# Designing a nanobody against enterobactin esterase

The target is enterobactin esterase from Gammaproteobacteria.

Target sequence: MLRTGSEEWWQTLQGPQCRAVDDAIEVTFWWRDPAGDETHSPRRRVWLYITGVTDHHQNARPQSLTRLPGTDAWSWRTTLSPTWRGSYCFIPSRP

Starting nanobody, numbered sequentially like the target: EVQLVESGGGVVQPGGSLRLSCVASRIDIEYNFIAWYRQTPGNQRDWLATIDFLDHTIYADSVKGRFTVSRDNAKNTVYLQMNSLRPEDTALYYCRDIHYDYWGQGTLVTVSS

Predicted complex (target, then binder):
Amino acid sequence: MLRTGSEEWWQTLQGPQCRAVDDAIEVTFWWRDPAGDETHSPRRRVWLYITGVTDHHQNARPQSLTRLPGTDAWSWRTTLSPTWRGSYCFIPSRP
Amino acid sequence: EVQLVESGGGVVQPGGSLRLSCVASRIDIEYNFIAWYRQTPGNQRDWLATIDFLDHTIYADSVKGRFTVSRDNAKNTVYLQMNSLRPEDTALYYCRDIHYDYWGQGTLVTVSS
Repeated sequence: MLRTGSEEWWQTLQGPQCRAVDDAIEVTFWWRDPAGDETHSPRRRVWLYITGVTDHHQNARPQSLTRLPGTDAWSWRTTLSPTWRGSYCFIPSRP
Repeated sequence: EVQLVESGGGVVQPGGSLRLSCVASRIDIEYNFIAWYRQTPGNQRDWLATIDFLDHTIYADSVKGRFTVSRDNAKNTVYLQMNSLRPEDTALYYCRDIHYDYWGQGTLVTVSS
């Protein structure tokens, strides 16, 4: 089995990972830091925008991913409606 | 609401061993990344180890070879086995769910004679 954050693991990722829970979909977002782990990357935030969840029209605060310590991987998990349709994007910040 | 509860802290002599537990509720650790941290007064929390849902582990250099993370999905629990303890391991130990960014309340470990 592949170690999370290995090159092989990144190559197998095909977007957010989804799992059905009750009457919702649990979604895990992943972003790869091109500068590497926290000892090499100055990045302190990776903002995630999701249609209808972090929508700027709703004056919602932006959500940042969390780095998996010791890796170049950033992630965050939330639940969405099974009927949710939209897009998402990542905005990596500088320090 | 999601909760992580650490336990198993206590007083142990140098060279001793201790096993900490992190029991989760309202989340299923089978699908989560759990990390262990520790904190001494006046300092930031230091990352120690992380375990993924496939039991792959990553350790900070300061604890490699002495600490081992494991989990028991049936008990929704993650463990930190600490061996060859030293006085500098004295700290408040926390577990954290990385994906949901939840922290436990901490359990105190004191290594002294």

Every structure and binding outcome described here comes from computation, not from measurement.

## CDR1 and CDR2 beside the target's R77 and L68

Q: What happens with N32D in the nanobody's CDR1?

A: The candidate is predicted to bind more tightly than the starting design, which has no reliable placement on the target. The new D32 forms a salt bridge with the target's R77, a strand residue. A negative charge beside that arginine plausibly gives the loop an anchor. This candidate becomes the parent, the best design so far and the basis for the next changes.

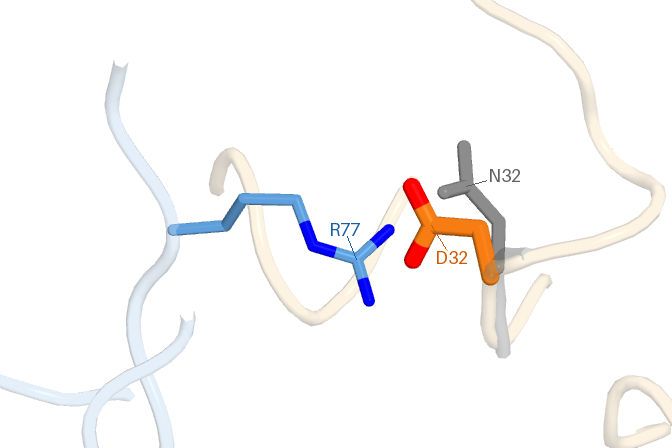
N32D beside the target's R77, with the old side chain in gray, the new one in orange and target residues in blue. The close-ups each come from a single predicted structure, whose polar contacts are dashed; the description keeps to bonds found in a majority of the models.

Q: How does F33L/D52L/L54V, spanning CDR1 and CDR2, fare?

A: It ranks better. The binder's F33 lay against the target's T4, W30 and L68, and the smaller L33 keeps only L68. In CDR2, D52 had no lasting contact, whereas L52 grazes the target's T4 and L68. V54 rests on the target's M1, as L54 did. Removing a charge near a nonpolar patch may help, but no single change can take the credit. All three carry forward.

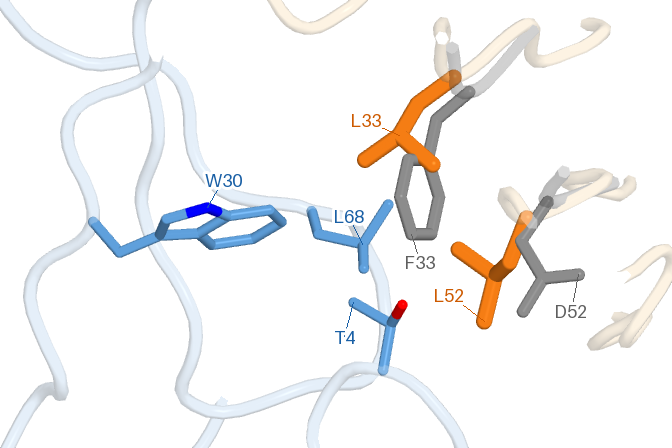
F33L and D52L with the target's T4, W30 and L68.

## The loops around the target's R77 and T66

Q: What does R96D/Y100F do in CDR3?

A: Predicted binding is much weaker, and the model can no longer place the nanobody with confidence. In the parent, R96 only brushes the target's T66, while Y100 lies against the target's R77. One change reverses a charge and the other removes a hydroxyl, so either could be responsible. The parent stays.

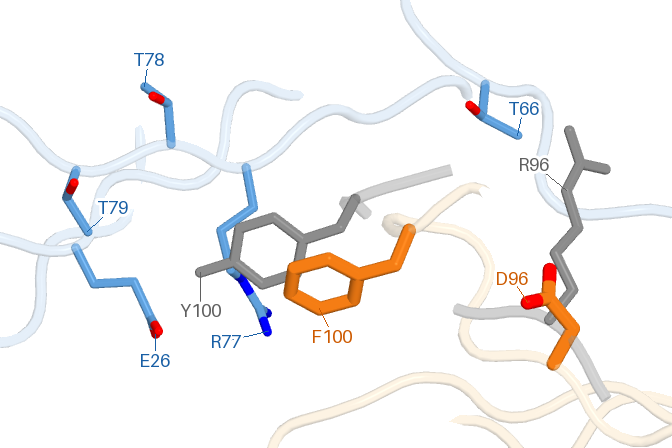
Y100F and R96D with the target's E26, T66, R77, T78 and T79.

Q: Back in CDR1, what is the effect of D32S?

A: The predicted effect is negative. Serine makes only glancing contact with the target's R77, where aspartate formed a salt bridge, and the binder's H99 also loses its contact with the target's W30. Neutral asparagine and serine both trail aspartate here, which suggests that the charge matters. D32 is kept.

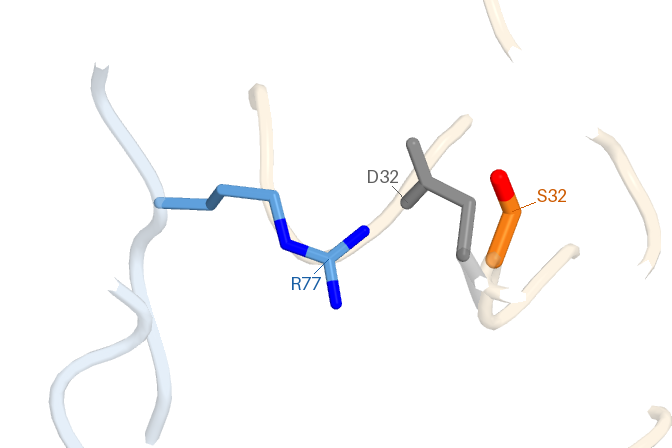
D32S beside the target's R77.

Q: And Y31W/T50S/D101Q, with a change in each CDR?

A: This combination is expected to enhance affinity. The binder's D101 hardly reached the target's T66. Q101 hydrogen-bonds to the target's Q63 and T66 and to the backbone of S64, and it nestles against T66 and W76. Glutamine is longer than aspartate and can donate hydrogen bonds as well as accept them, which suits this polar loop.

W31 keeps tyrosine's contact with the target's R19 and its backbone hydrogen bond to R77. S50 gives up a faint touch on the target's P69, and the binder's H56 gains a hydrogen bond to the target's R3. Q101 is the likeliest contributor, though it is not isolated here. The candidate is the new parent.

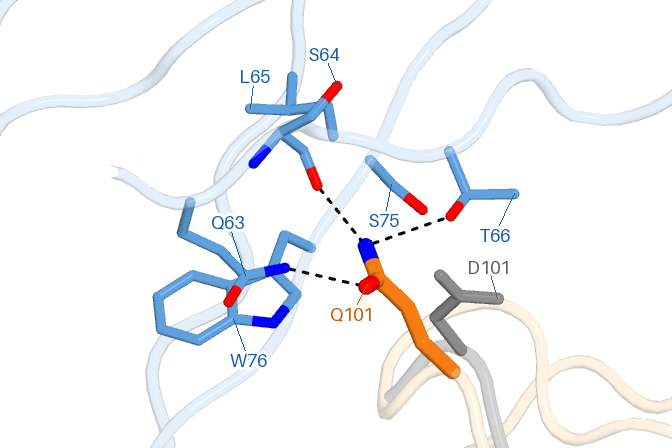
D101Q with the target's Q63, S64, L65, T66, S75 and W76.

## CDR3 along the target's strands

Q: How does Y100L compare with the parent?

A: It is predicted to bind more weakly. In this parent, Y100 both leans on the target's R77 and hydrogen-bonds to the target's E26. Leucine keeps the first contact but has no polar group for the second. The binder's L33 picks up a contact with the target's W30, apparently too little to compensate. Y100 remains.

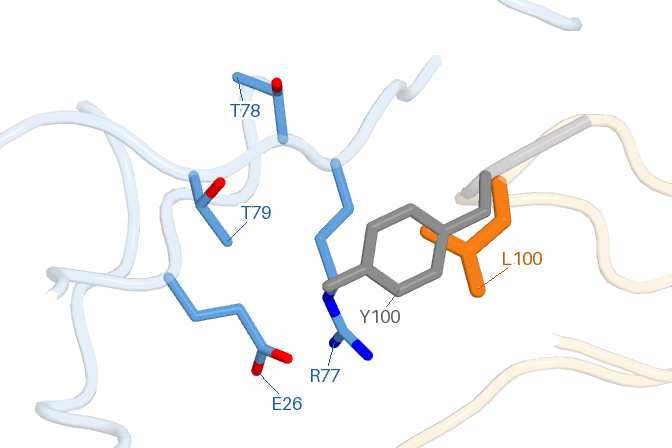
Y100L with the target's E26, R77, T78 and T79.

Q: One position earlier, what comes of H99T?

A: The candidate ranks far worse and has no dependable binding position. The parent's H99 sits against the target's T28, W30 and R77, hydrogen-bonds to S75, and pairs backbone to backbone with R77. Threonine is short and branched, so it probably cannot fill the ring's space and reach the same polar partner. The change is dropped.

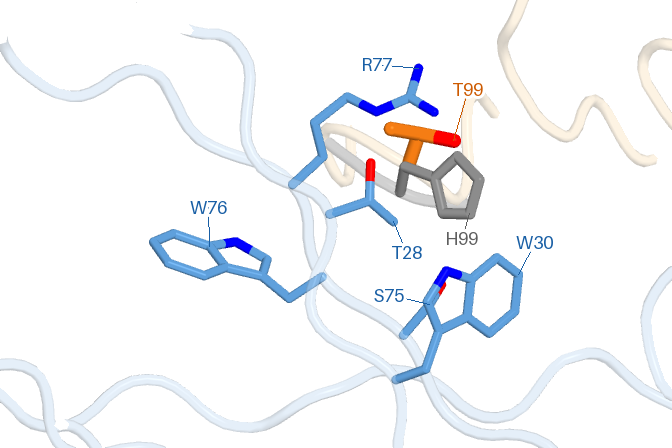
H99T, with the variant laid onto the parent's pose, among the target's T28, W30, S75, W76 and R77.

## Contacts with the target's R19 and L68

Q: What does W31D do in CDR1?

A: Predicted binding is about the same. Tryptophan rests against the target's R19, and aspartate forms a salt bridge with it instead. The backbone hydrogen bond to the target's R77 survives. Arginine can partner either an aromatic ring or a carboxylate, and the two seem roughly interchangeable here. The parent keeps W31.

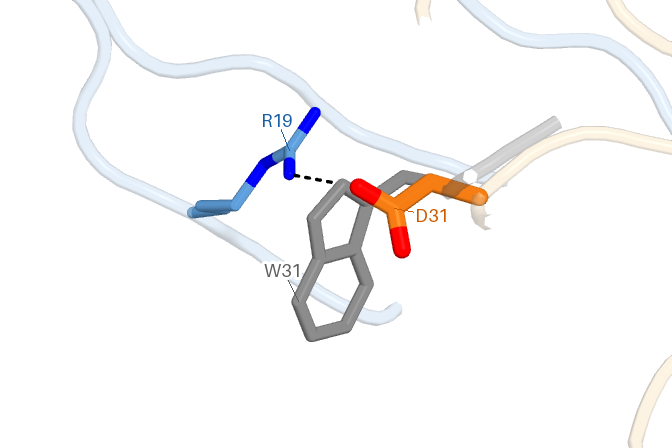
W31D beside the target's R19.

Q: Where does L33N rank?

A: Far below the parent. Asparagine still touches the target's L68, and the binder's I98 gains a contact with the target's P69. However, the binder's H56 loses its hydrogen bond to the target's R3, and H99 loses contact with the target's T28. A polar amide beside a leucine may be costly to bury and may unsettle its neighbors, though these modest shifts do not fully explain so large a drop. L33 stays.

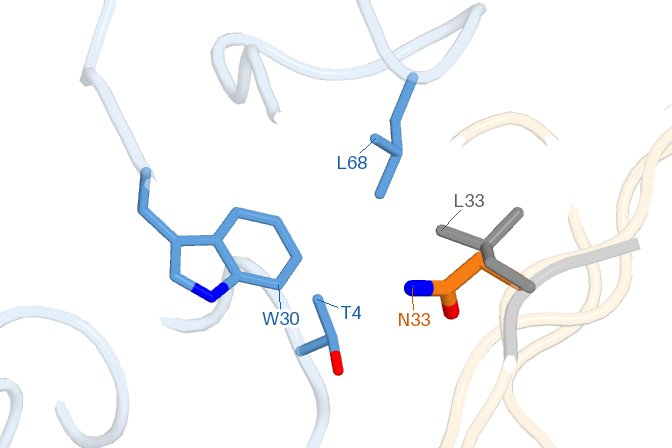
L33N with the target's T4, W30 and L68.

Q: What about D28K/R96P/I98E, across CDR1 and CDR3?

A: It is expected to reduce affinity sharply, and no convincing complex emerges. The parent's D28 and R96 only skim the target's R19 and T66, respectively, while I98 fits against T66 and L68. Lysine brings a positive charge near an arginine, proline constrains the backbone, and glutamate puts a charge into a largely nonpolar contact. Any of these could contribute, and none is kept.

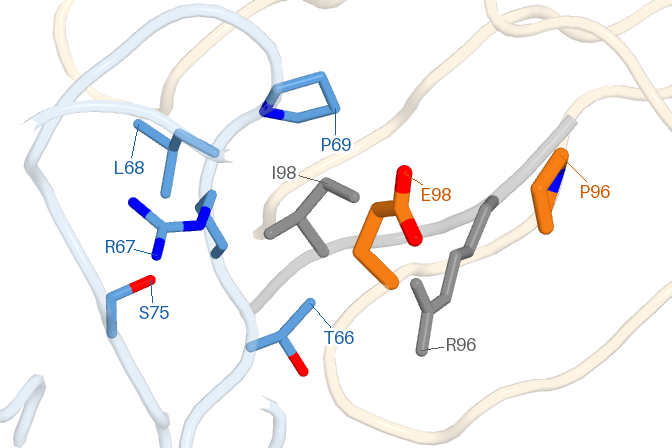
I98E and R96P with the target's T66, R67, L68, P69 and S75.

Q: What happens when W31Y/L33F/V54L restores three starting residues?

A: The predicted effect is negative. Y31 makes the same contacts as W31, and L54 meets the target's M1 just as V54 does. F33 reaches the target's T4 and W30 as well as L68, so the candidate ranks worse despite touching more of the target. The contacts do not explain the result, and the parent is unchanged.

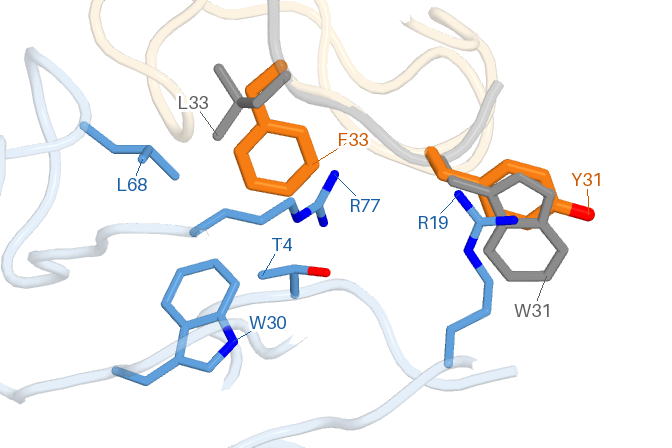
L33F and W31Y with the target's T4, R19, W30, L68 and R77.

## Near the target's E26, R19 and N-terminus

Q: How does Y100D play out in CDR3?

A: Predicted binding is far weaker, with no trustworthy pose. Aspartate might pair with the target's R77, but it removes the ring that lay along that arginine. It also brings a negative charge toward the target's E26, tyrosine's hydrogen-bond partner. Possible repulsion and the loss of bulk could explain why it fares worse than leucine. The parent retains Y100.

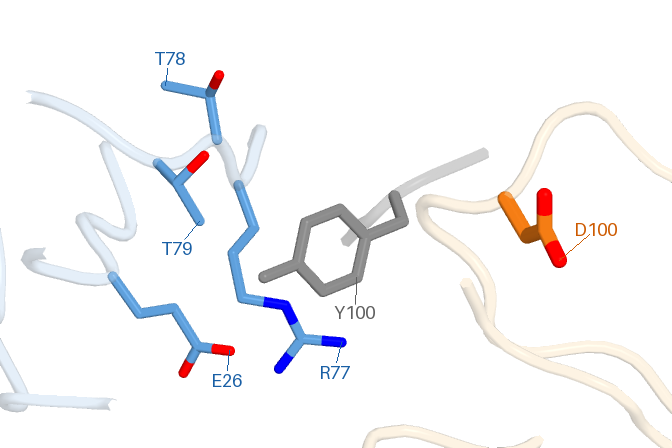
Y100D with the target's E26, R77, T78 and T79.

Q: What is the result of W31F/F53I, in CDR1 and CDR2?

A: The candidate is predicted to bind more tightly. F31 preserves the contact with the target's R19 and the backbone hydrogen bond to R77. The binder's F53 lay on the target's M1, whereas I53 just grazes T4. Smaller side chains may fit more comfortably, but the contacts offer no clear reason for the gain. Both changes enter the new parent.

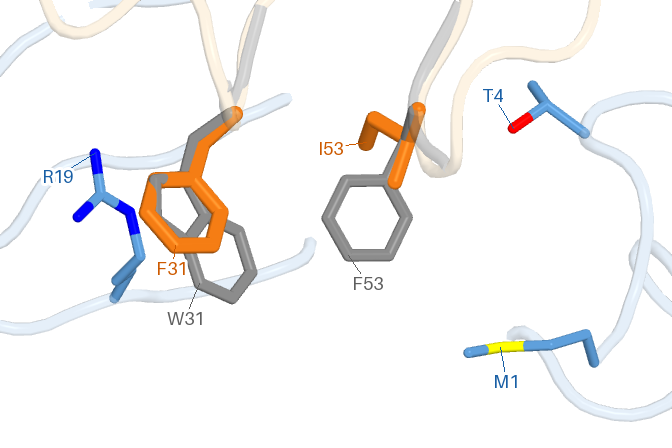
W31F and F53I with the target's M1, T4 and R19.

## Position 101 and the target's Q63 to T66 loop

Q: What follows from L33H/H56L/Q101D?

A: It ranks far worse, and the nanobody adopts a different pose. H33 leaves the target's L68 to hydrogen-bond with the target's Y49 and lie against the target's own H56. In CDR2, L56 loses histidine's contact with the target's R3. D101 trades glutamine's hydrogen bonds for a salt bridge with the target's R61. These new contacts belong to another arrangement and say little about each change in the original site. The parent stands.

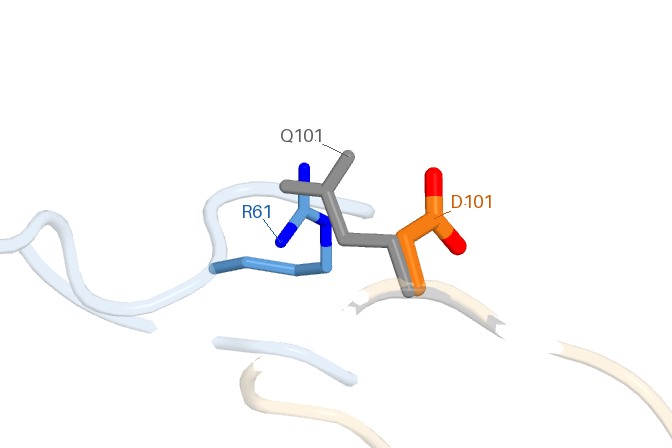
Q101D beside the target's R61, with the parent laid onto the new pose.

Q: How does F31A/Y100F/Q101R fare?

A: It is expected to reduce affinity greatly, and the nanobody's placement becomes uncertain. Alanine removes the ring that met the target's R19, and phenylalanine lacks the hydroxyl that bonded to the target's E26. Arginine puts a longer, charged side chain where glutamine engaged the target's Q63 to T66 loop. The effects cannot be separated, and all three changes are discarded.

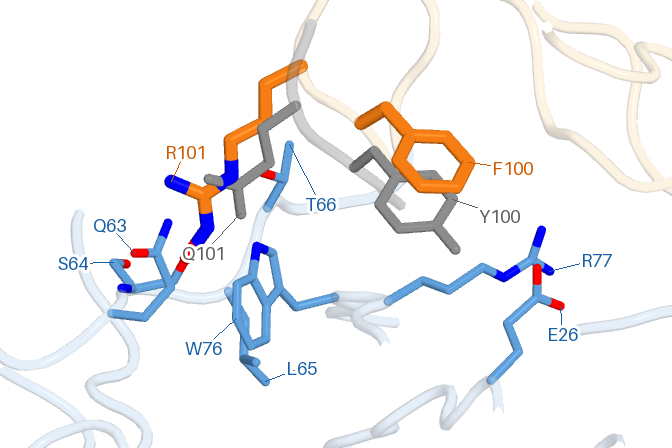
Q101R and Y100F with the target's E26, Q63, S64, L65, T66, W76 and R77.

Q: What does Q101T do on its own?

A: The candidate is predicted to bind much more weakly, with no well-defined pose. Threonine is polar but probably too short to span the target's Q63, S64 and T66 while resting against W76. This single change supports the importance of glutamine in this parent, although earlier parents did hold a pose with aspartate here. Q101 stays.

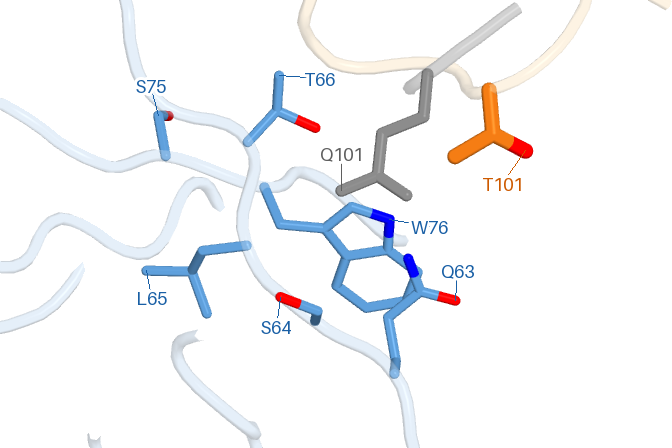
Q101T with the target's Q63, S64, L65, T66, S75 and W76.

## The whole interface

The best design is the candidate made by W31F/F53I. Relative to the start, it carries Y31F/N32D/F33L/T50S/D52L/F53I/L54V/D101Q. It ranks far better than the starting nanobody, and its predicted interface is moderately confident.

Final sequence: EVQLVESGGGVVQPGGSLRLSCVASRIDIEFDLIAWYRQTPGNQRDWLASILIVDHTIYADSVKGRFTVSRDNAKNTVYLQMNSLRPEDTALYYCRDIHYQYWGQGTLVTVSS

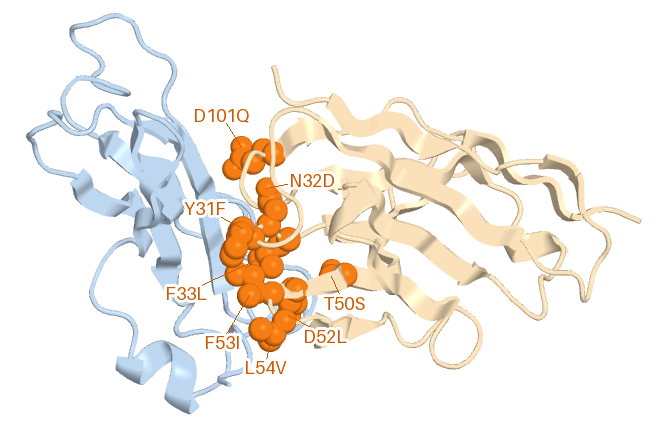
The final complex, with the target in pale blue, the binder in pale orange and side chains that differ from the start as orange spheres.

The predictions favor a binder that surrounds the target's R77. That means aspartate at binder position 32 for the salt bridge, histidine at 99 to reach across the neighboring strands, and tyrosine at 100 to lie along the arginine while bonding to the target's E26. Glutamine at 101 extends the interface to the target's Q63 to T66 loop.

Around the target's L68, the favored side chains are nonpolar: leucine at binder position 33 and, with less direct evidence, isoleucine at 98. Position 31 is more permissive, accepting a ring or a carboxylate against the target's R19. The binder's framework W47 and its CDR2 residues V54 and H56 complete the interface at the target's P69, M1 and R3, respectively.

The predictions argue against a neutral residue at 32, a polar one at 33, threonine at 99 or 101, and leucine or especially aspartate at 100. They also caution against choosing a side chain simply because it touches more of the target.